The target is a DUF951 domain-containing protein from unclassified Caldilineaceae.

Target sequence, possibly a single domain: MKIHDRILVGDVVQMRKPHACGGDVWTVYRVGADIGMDCRTCGRRTMLTRRRFTHRMRRMLERGPEPPAEGQGV

Starting nanobody, with both chains numbered sequentially: QVQLQESGGGLVQAGGSLRLSCAVSGITFIIRSFYWYRQAPGKQRELVAIINRVGIPYYADSAKGRFTISRDNTKNTVYLQMDNLKPEDTAVYYCNALIGFTDYWGQGTQVTVSS

Co-folded model of the target and the binder:
Amino acid sequence: MKIHDRILVGDVVQMRKPHACGGDVWTVYRVGADIGMDCRTCGRRTMLTRRRFTHRMRRMLERGPEPPAEGQGV
Amino acid sequence: QVQLQESGGGLVQAGGSLRLSCAVSGITFIIRSFYWYRQAPGKQRELVAIINRVGIPYYADSAKGRFTISRDNTKNTVYLQMDNLKPEDTAVYYCNALIGFTDYWGQGTQVTVSS
Repeated sequence: MKIHDRILVGDVVQMRKPHACGGDVWTVYRVGADIGMDCRTCGRRTMLTRRRFTHRMRRMLERGPEPPAEGQGV
Repeated sequence: QVQLQESGGGLVQAGGSLRLSCAVSGITFIIRSFYWYRQAPGKQRELVAIINRVGIPYYADSAKGRFTISRDNTKNTVYLQMDNLKPEDTAVYYCNALIGFTDYWGQGTQVTVSS
């Protein structure tokens, strides 16, 4: 993933490294200065900087809804 | 009154197959992604498969090559076809949807694979 690529709330991503529960799939719940993610395996929430998020992302599994088409976070 | 109802579990011999179903109501099915999880006794719940709203799947390593997730938008139903079952697949299987920031779960269906 490139650093300038868009990150949307609702994105589902596979990360290059699993976290402690063994899960590597996350849902983005917040996009701001940092990226908030929920583990789809254990439900743990964590925050990454945008730089770390783009570096760790292996691939996009699902793109969240575009803000003008569907309301995000509502 | 979002409802997810799993069915199709049961007892099967190793090497056999099962097809799980998840009937969904109370939400707009065609715009949602759906998840299959499983939990064996004494273990953490693990993600098995995801299917997004356009039908593109993801599989955990434990499911690749043996399990197939699918959806039928006309029946508001998600499926998990499980082939070449092994005793380590024994677990309660759960259907899940994430709507906003709330997870909705079915009650689960027991899959037991005997040797």

All structures and binding effects described here are computed predictions, not laboratory measurements.

## Candidate 1

What does Tyr58Lys in the nanobody's CDR2 do?

Result: Computed binding goes down. The tyrosine hydrogen-bonds to the target's Asp24 and rests against its Val25 and Leu61, while the lysine version cannot be placed reliably. A flexible, charged chain probably substitutes badly for the broad ring.

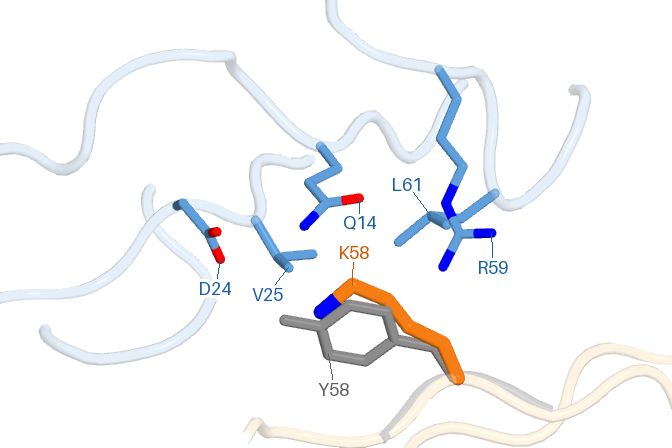
Tyr58Lys overlaid on the earlier pose, old side chain gray and new orange, with target Asp24, Val25 and Leu61 in blue. Here and below, any dashes link polar atoms that lie close in one sampled model; the text goes by what most predictions agree on, which may be fewer bonds.

## Candidate 2

How do Ile56Asn in CDR2 and Gly100Glu in CDR3 fare together?

Result: The pair is predicted to impair binding. Neither original residue touches the target consistently, and the new pose is uncertain, so contacts offer no explanation.

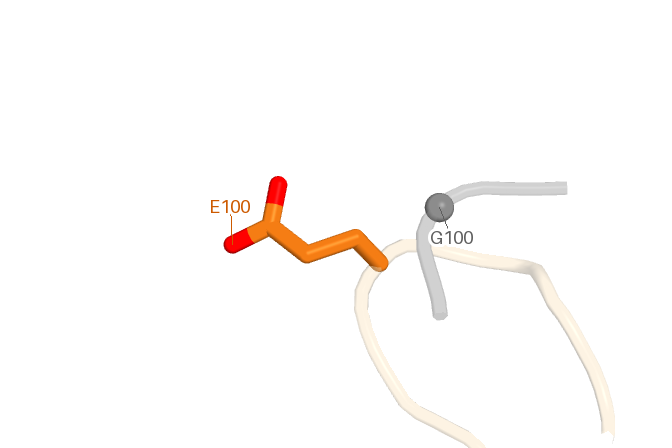
Gly100Glu, with no target residue close enough to draw.

## Candidate 3

What follows from Ile50Val in CDR2?

Result: This is a poorer predicted binder, with no dependable pose. Isoleucine only grazes the target's Val25 and Leu61, but its extra carbon may help fill the space beside them.

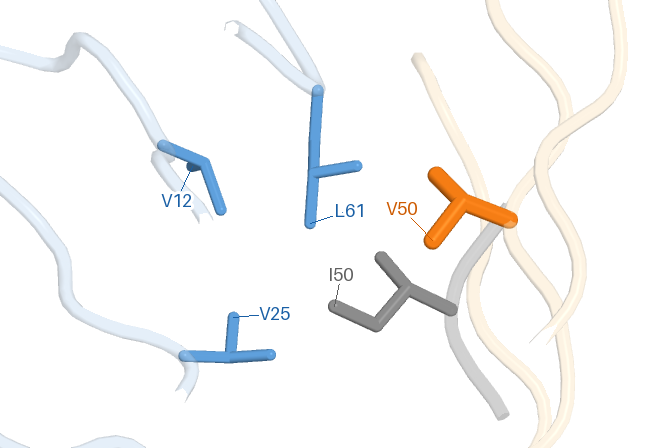
Ile50Val near target Val12, Val25 and Leu61.

## Candidate 4

How does Asp103Trp in CDR3 affect the design?

Result: Computed binding falls. Aspartate forms a salt bridge with the target's Arg40, which neutral tryptophan cannot do. Losing that charge pairing may be why no clear pose emerges.

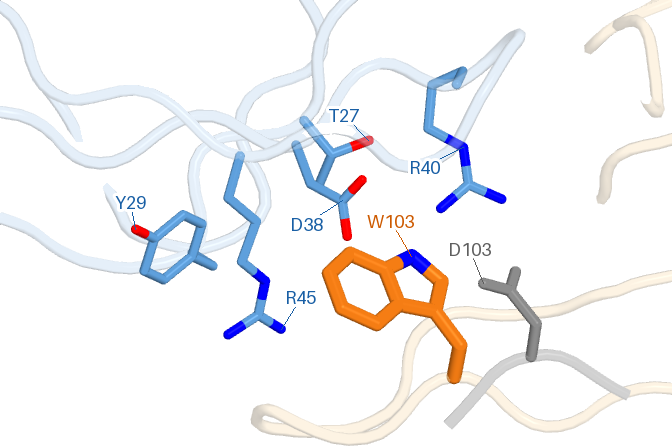
Asp103Trp near target Tyr29, Asp38, Arg40 and Arg45.

## Candidate 5

What about Phe101Asp in CDR3?

Result: The replacement is predicted to impair binding, and the pose becomes unreliable. Phenylalanine lies against the target's Val9 and Tyr29, a hydrophobic patch where burying a carboxylate is probably costly.

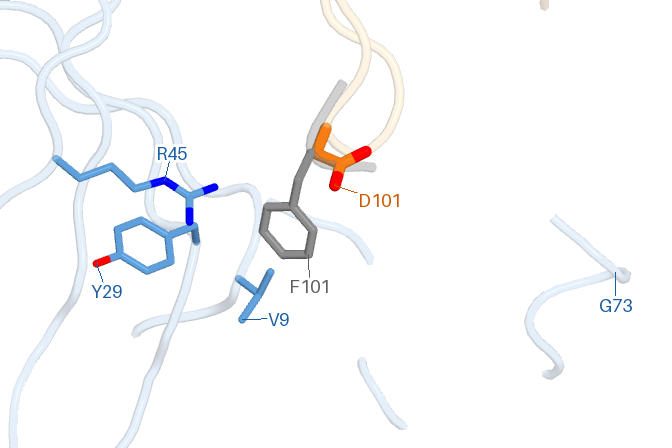
Phe101Asp near target Val9 and Tyr29.

## Candidate 6

What happens when Ile56Asn is combined with Phe101Leu?

Result: Computed binding goes up sharply, and this becomes the current lead, carrying both replacements forward. Leucine keeps phenylalanine's contacts with the target's Val9 and Tyr29, while position 56 still has no lasting partner. Leucine may fit the patch more comfortably, but the contacts do not explain the gain, and neither replacement is tested alone.

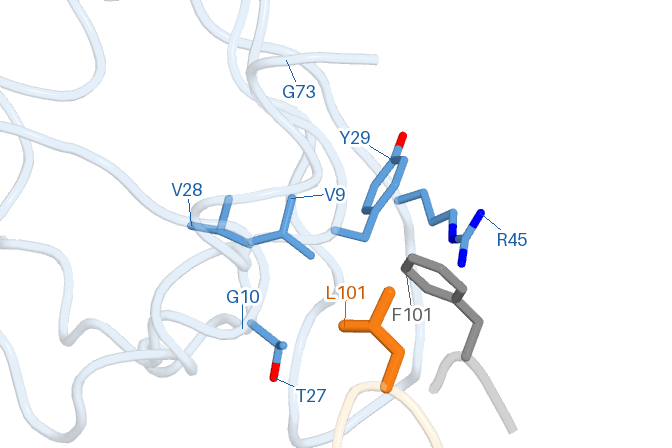
Phe101Leu near target Val9, Thr27 and Tyr29.

## Candidate 7

How does the current lead respond to Tyr58Arg with Leu101Ser?

Result: It becomes a much poorer predicted binder, without a trustworthy pose. In the lead, Tyr58 meets the target's Gln14, Asp24, Val25 and Leu61, and Leu101 covers its Val9 and Tyr29. Putting a charged or polar residue at either largely hydrophobic site could account for the loss.

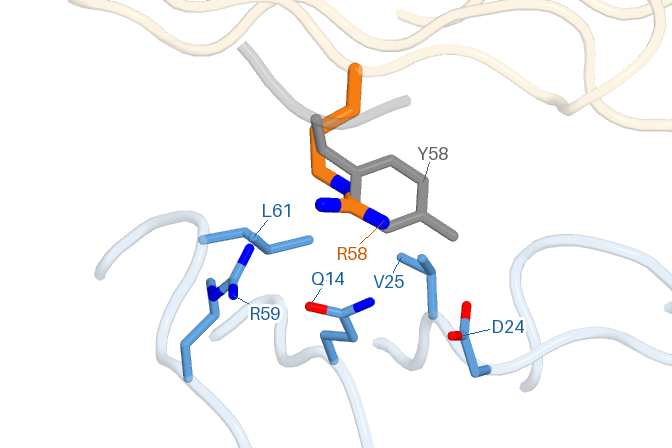
Tyr58Arg near target Gln14, Asp24, Val25 and Leu61.

## Candidate 8

What comes of Tyr35Trp in CDR1 together with Leu101Ile?

Result: Computed binding drops steeply. Tryptophan keeps tyrosine's contact with the target's Arg40 and also reaches its Val12 and Val25. However, isoleucine holds the target's Tyr29 without Val9, and the nanobody's Tyr58 loses target Gln14. The bulkier ring may shift the interface, or isoleucine may branch too close to the backbone; their effects cannot be separated.

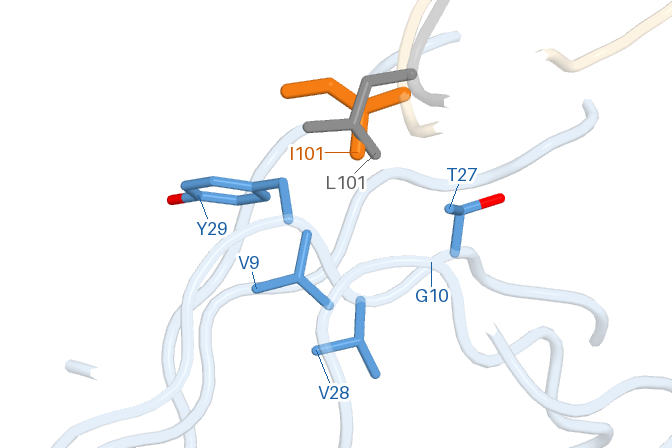
Leu101Ile near target Val9, Thr27 and Tyr29.

## Candidate 9

What does Tyr58Asn do by itself?

Result: It is predicted to impair binding severely. Asparagine still touches the target's Leu61 but gives up Gln14, Val25 and the hydrogen bond to Asp24. It seems too small to span the surface that tyrosine covers.

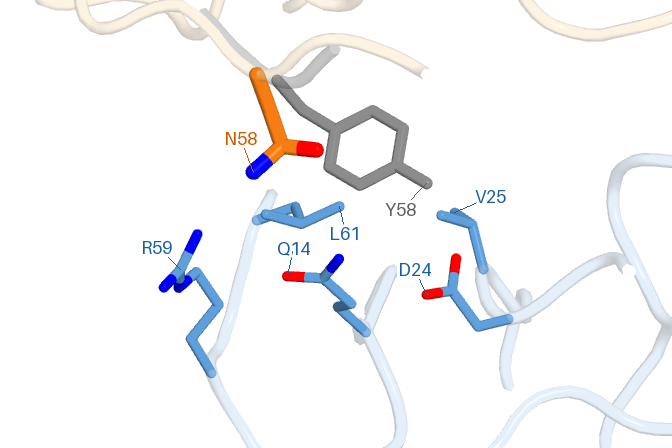
Tyr58Asn near target Gln14, Asp24, Val25 and Leu61.

## Candidate 10

How does Leu98Gln in CDR3 turn out?

Result: This is a far poorer predicted binder. Glutamine retains leucine's packing against the target's Thr27 and Arg40 and adds hydrogen bonds to both. Those bonds may not repay the cost of stripping water from an amide, suggesting that the site prefers a nonpolar side chain.

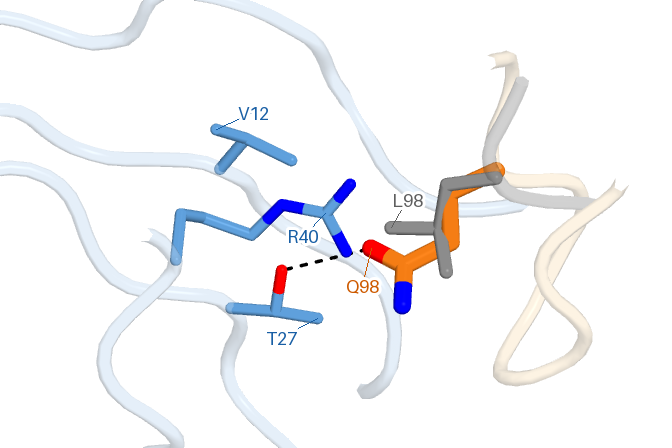
Leu98Gln near target Val12, Thr27 and Arg40.

## Candidate 11

What is the effect of Tyr35Leu?

Result: Computed binding goes down substantially. Tyrosine lies against the target's Arg40, whereas leucine hardly reaches it. A flat aromatic face probably supports arginine better than a shorter, branched chain does.

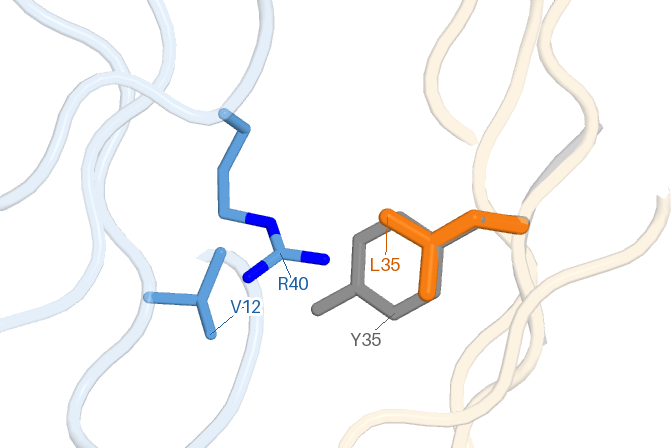
Tyr35Leu near target Val12 and Arg40.

## Candidate 12

Where does Arg53Ser in CDR2 take the design?

Result: It is predicted to improve binding and becomes the current lead. Arginine only brushes the target's Glu62, despite their opposite charges, while serine hydrogen-bonds to it through both side chain and backbone. The nanobody's Pro57 also gains a backbone hydrogen bond to target Arg59, and its Tyr58 now packs against target Asp24. The smaller residue may let the loop settle closer.

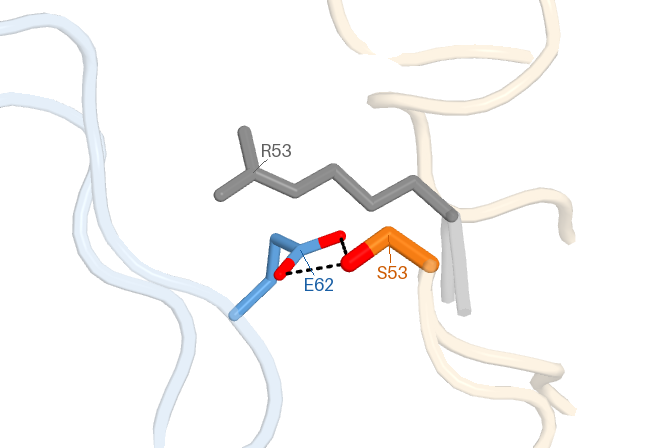
Arg53Ser beside target Glu62.

## Candidate 13

How does Leu101Val compare with the current lead?

Result: It is a poorer predicted binder. Like isoleucine earlier, valine keeps the target's Tyr29 but loses Val9. Hydrophobicity alone appears insufficient here, and reach and shape probably matter too.

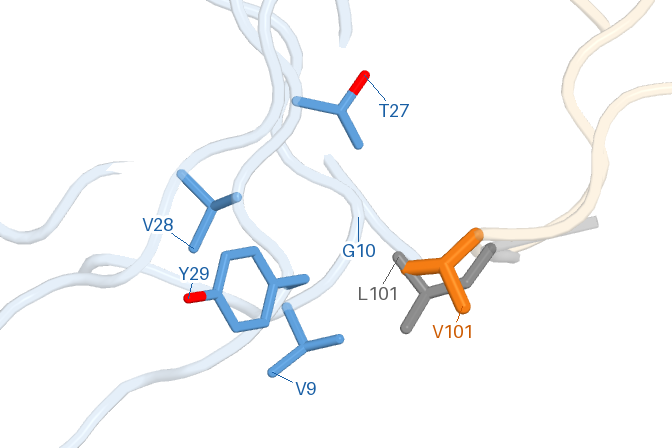
Leu101Val near target Val9 and Tyr29.

## Candidate 14

What does Ile30Pro in CDR1 bring?

Result: Computed binding goes up, making this the current lead. Neither residue has a steady target contact, so proline's restricted backbone may act by reshaping the loop. The nanobody's Arg32 now hydrogen-bonds to the backbone of target Arg63 and Gly64, and its Asn52 packs against target Glu62. In exchange, the nanobody's Ser33 stops packing against Glu62, and the Pro57 bond and Tyr58 packing gained in candidate 12 disappear.

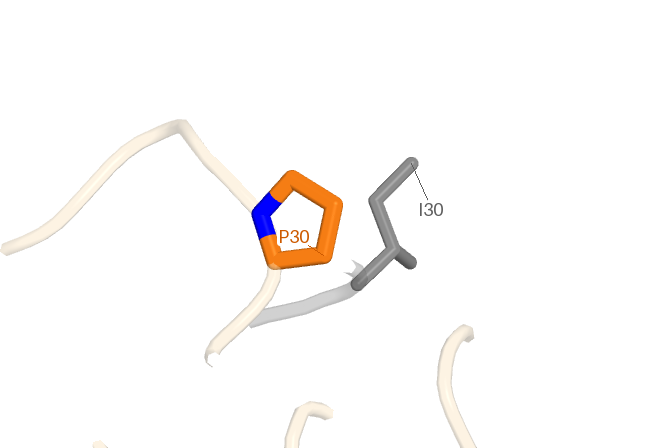
Ile30Pro, with the old binder overlaid on the new pose and no target residue near enough to draw.

## Candidate 15

What happens with Tyr58Asn and Leu98Lys together?

Result: The combination is predicted to impair binding. Asparagine hydrogen-bonds to the target's Gln14 and touches Leu61, but loses Asp24 and Val25. Lysine gives up leucine's contact with target Thr27 and brings a positive charge near target Arg40, which probably repels it. The nanobody's Leu101 also trades target Tyr29 for Pro65. Both replacements may contribute.

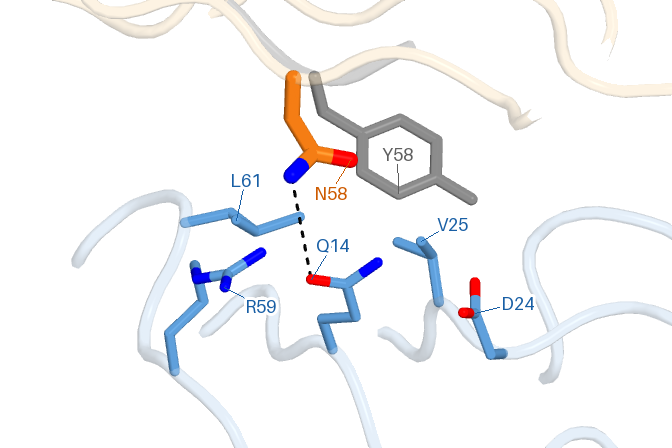
Tyr58Asn near target Gln14, Asp24, Val25 and Leu61.

## Candidate 16

How do Pro57Ser in CDR2 and Leu101Thr perform?

Result: Computed binding declines. Serine, like proline, makes only glancing contact with the target's Arg59. Threonine loses target Tyr29 and scarcely meets Val9, consistent with the other short residues tried at 101, although altered loop flexibility at 57 could also matter.

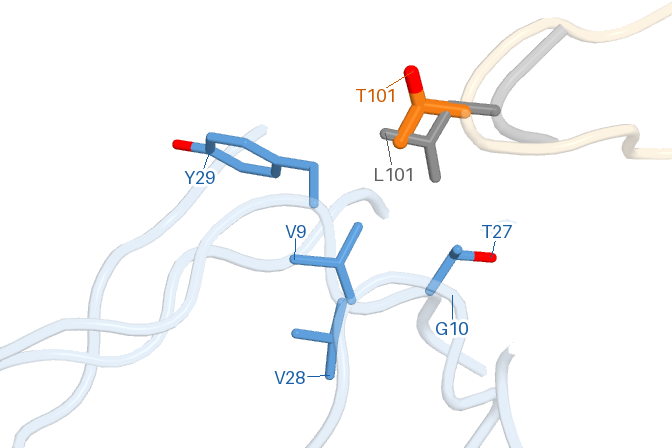
Leu101Thr near target Val9 and Tyr29.

## The final design

Candidate 14 is the best overall, carrying Ile30Pro, Arg53Ser, Ile56Asn and Phe101Leu. It is a far better predicted binder than the starting nanobody, and its interface is modelled with confidence.

Final sequence: QVQLQESGGGLVQAGGSLRLSCAVSGITFPIRSFYWYRQAPGKQRELVAIINSVGNPYYADSAKGRFTISRDNTKNTVYLQMDNLKPEDTAVYYCNALIGLTDYWGQGTQVTVSS

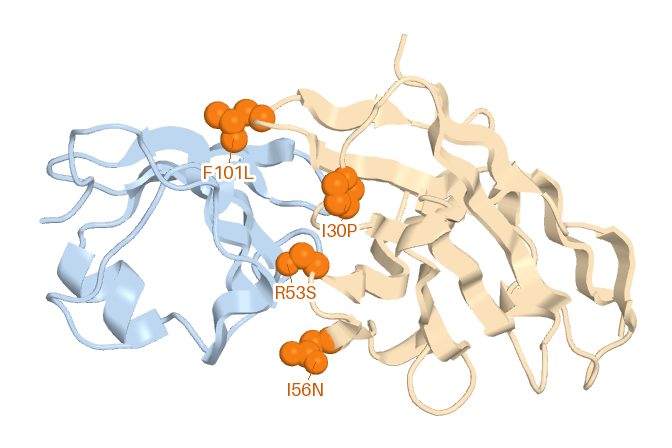
The final complex, target pale blue and nanobody pale orange, with side chains that differ from the start as orange spheres.

## What this target wants

Around the target's Arg40, the predictions favor tyrosine at nanobody position 35 and a salt bridge from Asp103. Framework Tyr37 and CDR3 Asn96, neither of them varied, add hydrogen bonds. Nearby, position 98 does best as leucine against target Thr27.

The target's Val25 and Leu61 suit Tyr58, which also hydrogen-bonds to target Asp24, while the nanobody's Leu47 and Ile50 help cover Val25. At 101, the models favor a hydrophobic residue that reaches both target Val9 and Tyr29, with leucine in the best design.

Along the target's Leu61 to Gly64, the predictions favor hydrogen bonds from the nanobody's Arg32, Ser33, Asn52 and a small polar Ser53, apparently helped by proline at 30.

They disfavor removing the rings at 35 and 58 or the charge at 103, shortening 50, making 98 polar or positive, and putting short or polar residues at 101. Added contacts alone do not ensure better predicted binding.